The target is mitochondrial tyrosine--tRNA ligase from an arthropod, possibly a single domain of it.

Target sequence: MSSEELEHIFKSASSASLMLNPGTSILKMAMDAGCFIDENDARRIITAGGFYVNLCRVNNPDLVLIPGAHVLPSGISVLRVGKKNYYLIKWMQ

Starting nanobody, numbered sequentially like the target: QVQLVESGGGLVQAGGSLRLSCAASGSTDHLIMEGWYRQAPGKQRELVATILLERKLKYADSVKGRFTISRDNAKNTVYLQMNSLKPEDTAVYYCRHTILDPLEPEDYWGQGTQVTVSS

Computed backbone of the complex, before any changes:
């Protein structure tokens, strides 16, 4: 990934502020961040391997978020649906 | 907001080594990317090495195998270890952080440190 691609991706990504609650699933995070409108579509796409958290594919929509992996120590997550749809989460206390 | 202070530049003979440091002061909450760029006289600023999302490393082809980027979380400092230096590595080296603030990616740059490699 080139430097220009990184800058374009982050400038065009949707951003949301979310509270990190214990037990939050991959699916709930994806829905709250606006990655999907329909929950059934979200489950299907995540299960099929079209969803990425912090550049790593996650295909279990019911997986509970793992600190460090899905929520970076700096307090953000970067989500991707398919090839090009990026979403940024700012995690609030 | 964050302020970046580079150190470790200087004059070194070809084949030598330098380690650049970039100390960040202030909050680095919501860090997206950190890394090093350089600009030689008459050239555009170019990527040297970056850490994306605190885990994915990327290097310019021209420095791959010779330079290593790393970070010390306790010191809030990112390093660039430069080995087997060549005259073409001569440039001003800039530290960059990209932070989500408040909901927009914002770039922060250091003032730069000169690296000069003599033949």
């Amino acid at each position: 990934m080139s430097s220009e691609e990184l800058e374009h991706i982050f400038k065009s990504a949707s951003s949301a502020s979310l509270m990190l609650n214990p037990g939050t699933s991959i699916l709930k995070m994806a829905m709250d961040a606006g990655c999907f409108i329909d929950e059934n579509d979200a489950r299907r796409i995540i299960t099929a391997g079209g969803f990425y958290v912090n550049l790593c594919r996650v295909n279990n929509p019911d997986l509970v978020l793992i600190p460090g992996a899905h929520v970076l120590p700096s307090g953000i997550s970067v989500l991707r649906v398919g090839k090009k749809n990026y979403y940024l989460i700012k995690w609030m206390q | 907001q964050v302020q970046l202070v580079e150190s470790g530049g200087g004059l070194v003979q070809a084949g030598g080594s330098l380690r650049l440091s970039c100390a960040a002061s202030g909050s680095t909450d919501h860090l997206i990317m950190e890394g090093w760029y350089r600009q030689a006289p008459g050239k555009q600023r170019e990527l040297v090495a970056t850490i994306l999302l605190e885990r994915k490393l990327k290097y310019a082809d021209s420095v791959k195998g010779r330079f290593t980027i790393s970070r010390d979380n306790a010191k809030n400092t990112v390093y660039l270890q430069m080995n087997s230096l060549k005259p073409e590595d001569t440039a001003v080296y800039y530290c960059r952080h990209t932070i989500l603030d408040p909901l927009e990616p914002e770039d922060y740059w250091g003032q730069g440190t000169q690296v000069t490699v003599s033949s």

Every structure and effect on binding described here came from computational prediction, not from laboratory measurement.

The first mutant, L53->Q/P105->W, was expected to weaken binding relative to the starting design, our initial reference. In CDR2, L53 had nestled among target N54, L55, L72 and V78, while P105 in CDR3 had touched target F10. The mutant could not be placed reliably, so its contacts are unknown. A polar amide in a greasy patch or a bulky indole replacing proline could each have been responsible.

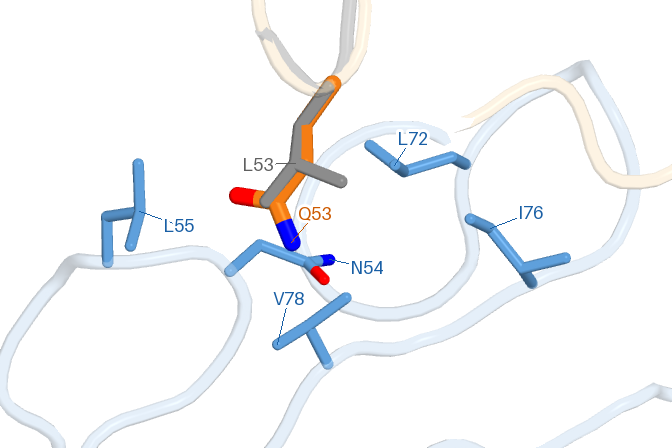
L53->Q overlaid on the reference pose near target N54, L55, L72 and V78, with the old side chain gray, the new one orange and target residues blue. Here and below, any dashes link polar atoms that lie close in one sampled model; the text follows the consensus of the predictions, so the two can differ.

For R96->H/L103->I, the computed call was worse, with no dependable binding geometry. In CDR3, R96 had formed a salt bridge with target E7, and L103 had rested against target S15 and K90, hydrogen-bonding to S15 through its backbone. Histidine is shorter than arginine and mostly neutral, so losing the bridge is a plausible cause.

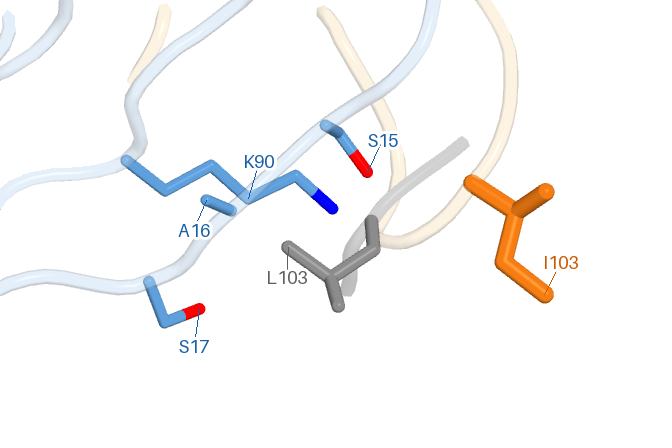
L103->I beside target S15, A16, S17 and K90.

Carrying H30->R/P105->N, the binder was predicted to attach less firmly. H30 in CDR1 had shared a backbone hydrogen bond with target S74 and leaned on G75, I76 and K90. The new arrangement was uncertain, but arginine may have been repelled by target K90, and asparagine would offer target F10 less nonpolar surface than proline.

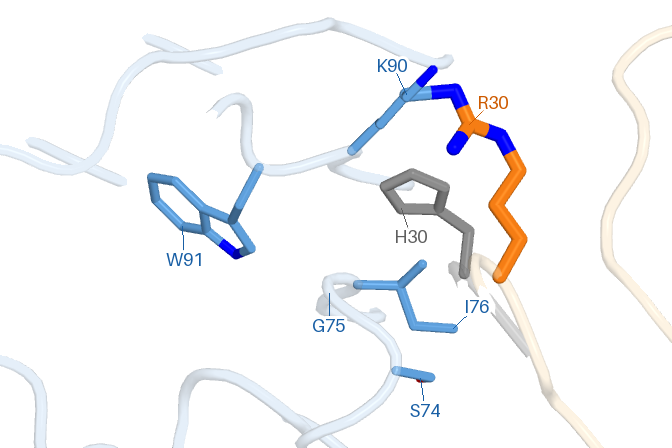
H30->R beside target S74, G75, I76 and K90.

The modelled outcome of L53->I alone was a loss, without a trustworthy pose. Isoleucine keeps leucine's size and hydrophobicity but branches closer to the backbone. The old contacts with target N54, L55, L72 and V78 do not explain why so modest a change hurt this design.

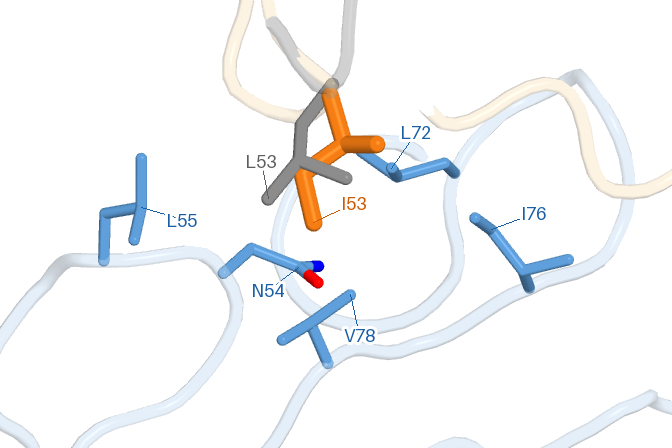
L53->I overlaid on the reference pose near target N54, L55, L72 and V78.

When L53->F/D107->S was introduced, predicted binding weakened and the pose became doubtful. Serine removed a CDR3 negative charge close to target E7, which would ordinarily be welcome. Phenylalanine may have been too large for the space beside target L55, L72 and V78, though neither mutation was tested separately.

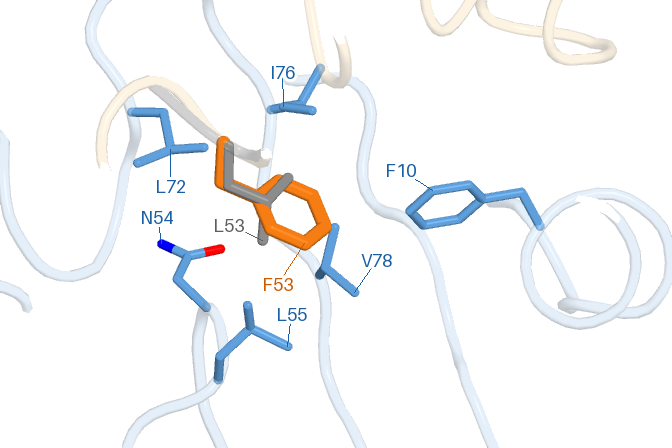
L53->F overlaid on the reference pose near target L55, L72 and V78.

Set against the reference, L31->V/L100->M was computed to be inferior, with no convincing placement. L31 in CDR1 had hydrogen-bonded to target S74 through its backbone, and L100 in CDR3 had lain against target L88 and K90. Valine might have shifted the backbone, or flexible methionine might have fitted less snugly.

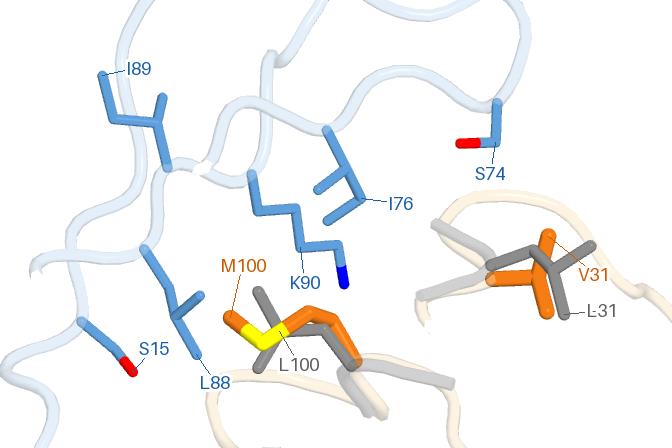
L31->V/L100->M with target S74, I76, L88 and K90.

L31->A/R96->N was expected to weaken binding, and its pose was also unresolved. Alanine could in principle keep the backbone bond to target S74, whereas neutral asparagine could not form a salt bridge with target E7. That pointed again to R96, without isolating it.

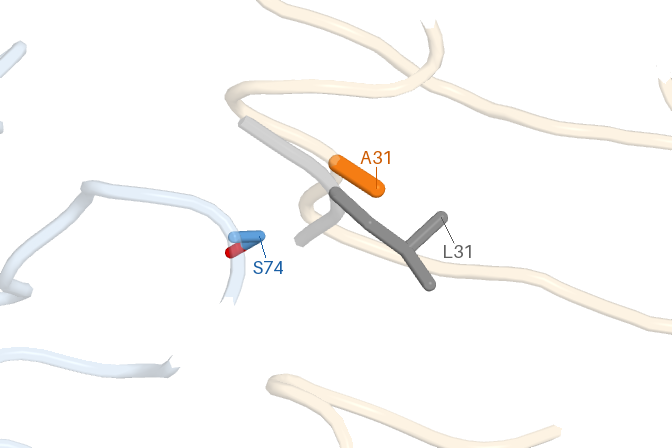
L31->A beside target S74.

For P102->R/P105->L, the predicted call was worse, and no clear complex emerged. The backbone of P102 had bonded to target K90, and P105 had met target F10. Removing both prolines may have loosened CDR3, while also bringing a positive charge near that lysine.

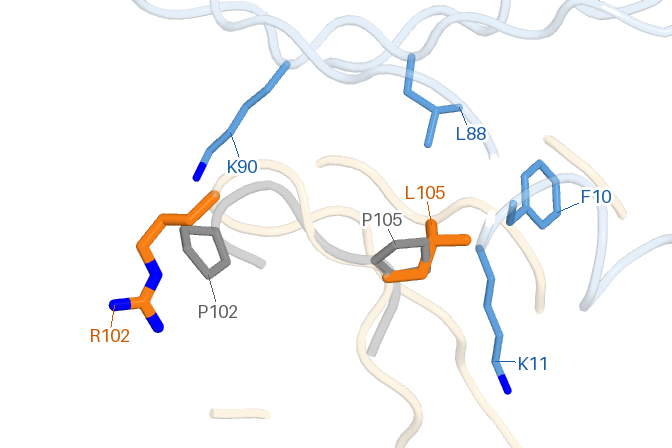
P102->R/P105->L overlaid on the reference pose near target F10, L88 and K90.

Carrying I32->L/E104->K, the binder was predicted to attach more firmly. In CDR1, L32 kept isoleucine's hydrophobic contacts with target F10 and I76, while position 104 in CDR3 had no lasting target contact before or after. Elsewhere, binder E54 gained contact with target S74, including a hydrogen bond to its backbone. The loops may have settled better, but neither mutation could claim sole credit. This mutant became the reference.

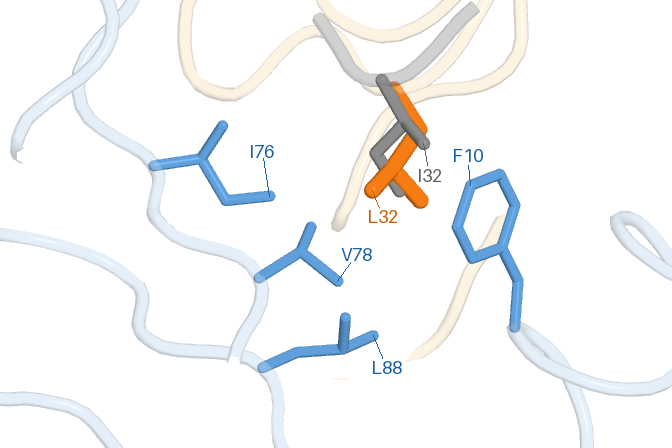
I32->L among target F10, I76, V78 and L88.

The computed outcome of E54->I/L103->Y was a large loss, leaving the pose uncertain. Binder E54 in CDR2 had touched target P73 and hydrogen-bonded to S74, which an isoleucine side chain cannot do. Tyrosine may also have crowded the place L103 had occupied against target S15, A16 and K90.

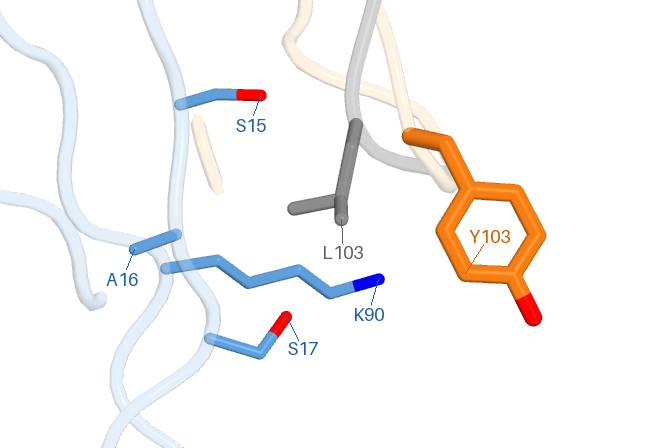
L103->Y beside target S15, A16, S17 and K90.

When L53->I was introduced into this newer reference, predicted binding improved. I53 met the same target residues as leucine: N54, L55, L72 and V78. Around it, binder L32 reached target L88, binder L52 reached target M1, and binder R55 bonded to the backbone of target N54, although binder E54 lost its close fit against S74. The mutation that had hurt earlier now helped, suggesting that its effect depended on the surrounding loops. It was carried into the reference.

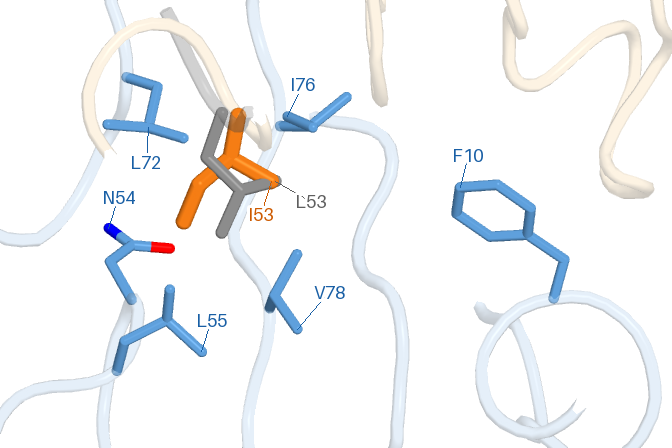
L53->I among target N54, L55, L72 and V78.

Set against that reference, K58->I was computed to be far inferior, with no reliable pose. K58 in CDR2 had lain against target M1. Isoleucine is shorter and uncharged, but that small contact does not readily explain so large a drop.

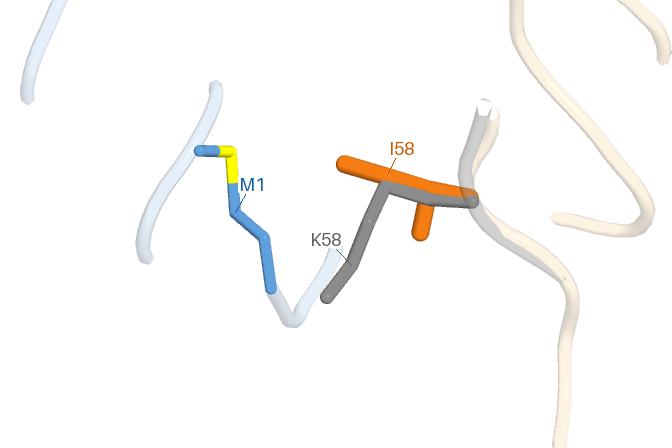
K58->I overlaid on the reference pose near target M1.

M33->P/L52->F was expected to weaken binding sharply, and the binder's position became unclear. M33 in CDR1 had touched target F10, and L52 in CDR2 had fitted against target M1, L6 and F10. Proline could have distorted the backbone, or phenylalanine could have overfilled this hydrophobic contact with the target helix.

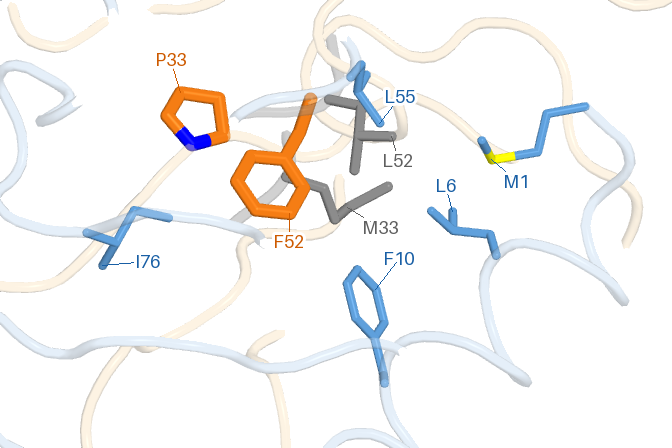
M33->P/L52->F overlaid on the reference pose near target M1, L6 and F10.

For I53->V/R55->S, the modelled call was much worse, again without a credible pose. Valine offered less bulk to fill the patch around target L72 and V78. Serine was probably too short to replace the hydrogen bonds from binder R55, in CDR2, to the backbone of target N54 and G68.

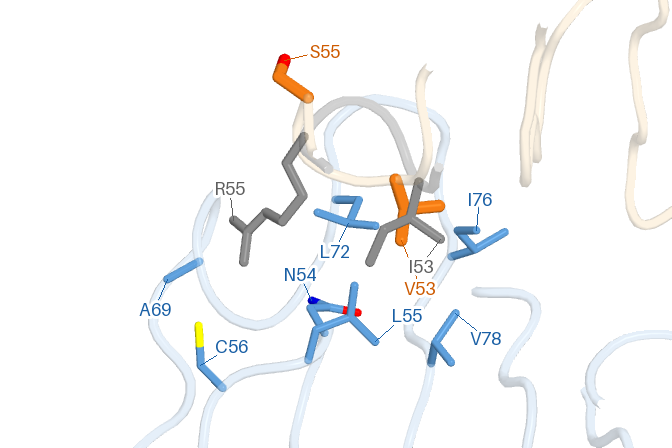
I53->V/R55->S overlaid on the reference pose near target N54, L55, L72 and V78.

Carrying L52->I, the binder was predicted to attach about as firmly as before. I52 kept target L6 and F10 but let go of M1, and binder T98 lost F10. In exchange, binder H30 bonded to the backbone of target W91, while binder M33 and E54 touched target E7 and P73, respectively. The changes apparently balanced, and the reference kept leucine.

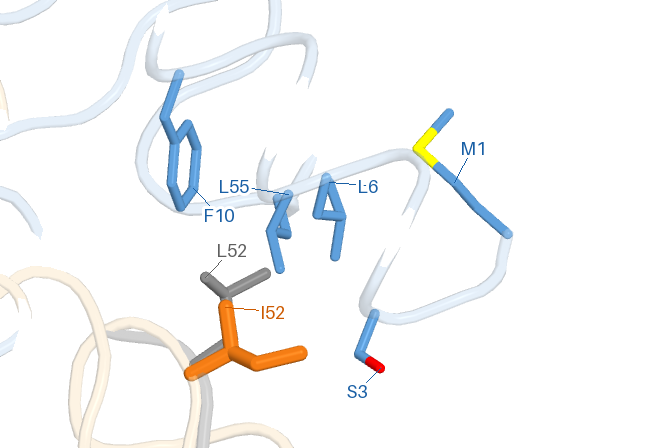
L52->I beside target M1, L6 and F10.

The predicted outcome of L31->K/E54->V was a large loss. K31 preserved the backbone bond to target S74, but V54 gave up glutamate's hydrogen bonds to that residue and lay against target N54, L55 and L72 instead. Binder M33, L52 and I53 lost target F10, M1 and N54, respectively, despite new contacts by binder H30, M33 and L100. Both mutants with a hydrophobic residue 54 had now fared badly, hinting at a preference for polarity, though each carried another mutation.

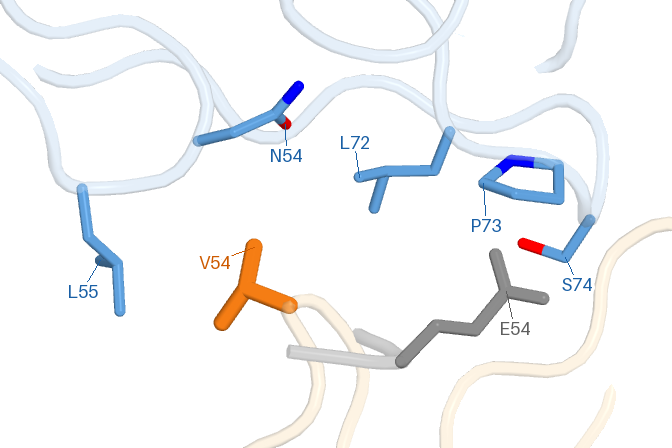
E54->V among target N54, L55, L72, P73 and S74.

When H30->E was introduced, computed binding weakened greatly and the pose could not be trusted. Histidine had bonded to target S74 through its backbone and rested on G75, I76 and K90. Glutamate might have paired with that lysine, yet no benefit appeared. Together with the arginine mutant, this suggested that long, charged side chains suit the spot poorly.

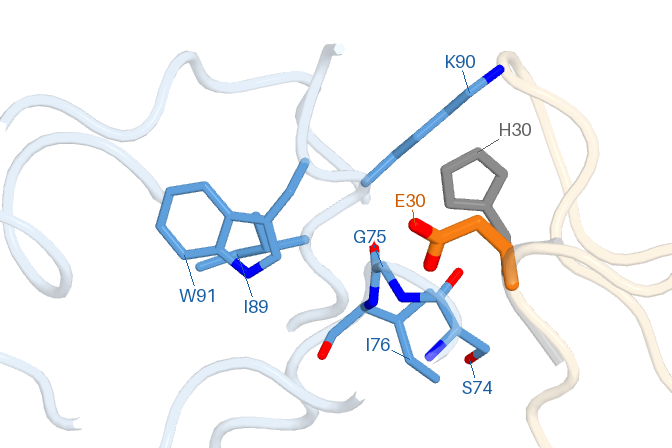
H30->E overlaid on the reference pose near target S74, G75, I76 and K90.

Set against the reference, H30->S/K58->I was computed to be superior, and both mutations were kept. S30 retained the backbone bond to target S74 while shedding histidine's other contacts, and I58 lay against target L6 rather than M1. Binder M33 and T50 also met L6, and framework Y37 hydrogen-bonded to target E7, while binder T98 and L100 lost target F10 and K90, respectively. Since K58->I alone had fared badly, serine made the difference in this pairing, perhaps by letting the binder settle toward the helix. Serine was never tried alone.

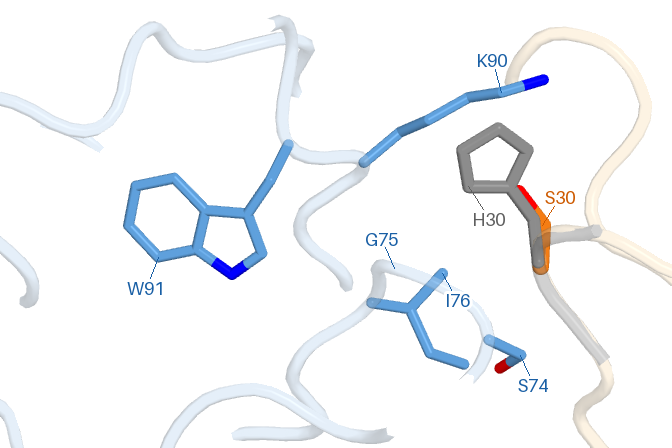
H30->S beside target S74, G75, I76 and K90.

That mutant was the best overall, with a confidently modelled interface and far better predicted binding than the start. It carried H30->S/I32->L/L53->I/K58->I/E104->K.

Final sequence: QVQLVESGGGLVQAGGSLRLSCAASGSTDSLLMEGWYRQAPGKQRELVATILIERKLIYADSVKGRFTISRDNAKNTVYLQMNSLKPEDTAVYYCRHTILDPLKPEDYWGQGTQVTVSS

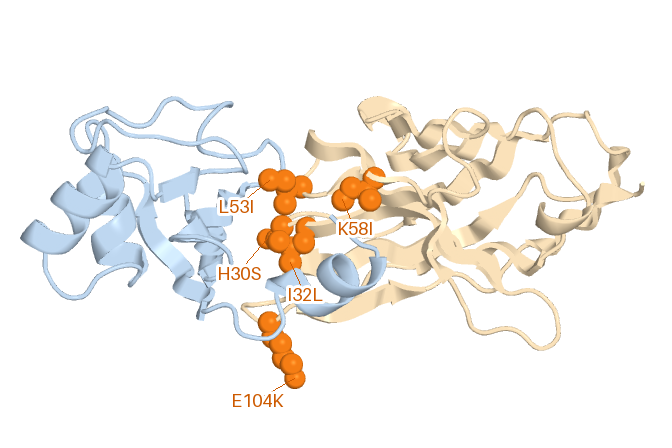
The final complex, with the target pale blue, the binder pale orange and side chains that differ from the start shown as orange spheres.

So what does this target want? The predictions favored medium-sized hydrophobic side chains on its nonpolar surfaces. Binder L32, M33, L52 and I58 covered the helix face bearing target L6 and F10, with L32 extending to I76 and L88. Binder I53 filled the patch around target L55, L72 and V78, while L100 and L103 lay along the strands at target L88, K90 and S15 to S17.

Around these, the predictions favored polar anchors: binder R96 and Y37 at target E7, the long R55 reaching the target's loop backbone, and backbone hydrogen bonds from binder positions 30 and 31 to S74 and from CDR3 to S15 and K90. Serine suited position 30 when paired with I58. Glutamate remained the preferred residue at 54, although in the final model it only touched target P73.

The predictions argued against glutamate at binder position 30 and, less certainly because the mutations came in pairs, against arginine there, aromatics at 52, 53 or 103, hydrophobic residues at 54, and losing R55, R96 or the CDR3 prolines. Isoleucine at 53 and 58 was favored only in the company of other changes, so each mutation is best judged within the design that will carry it.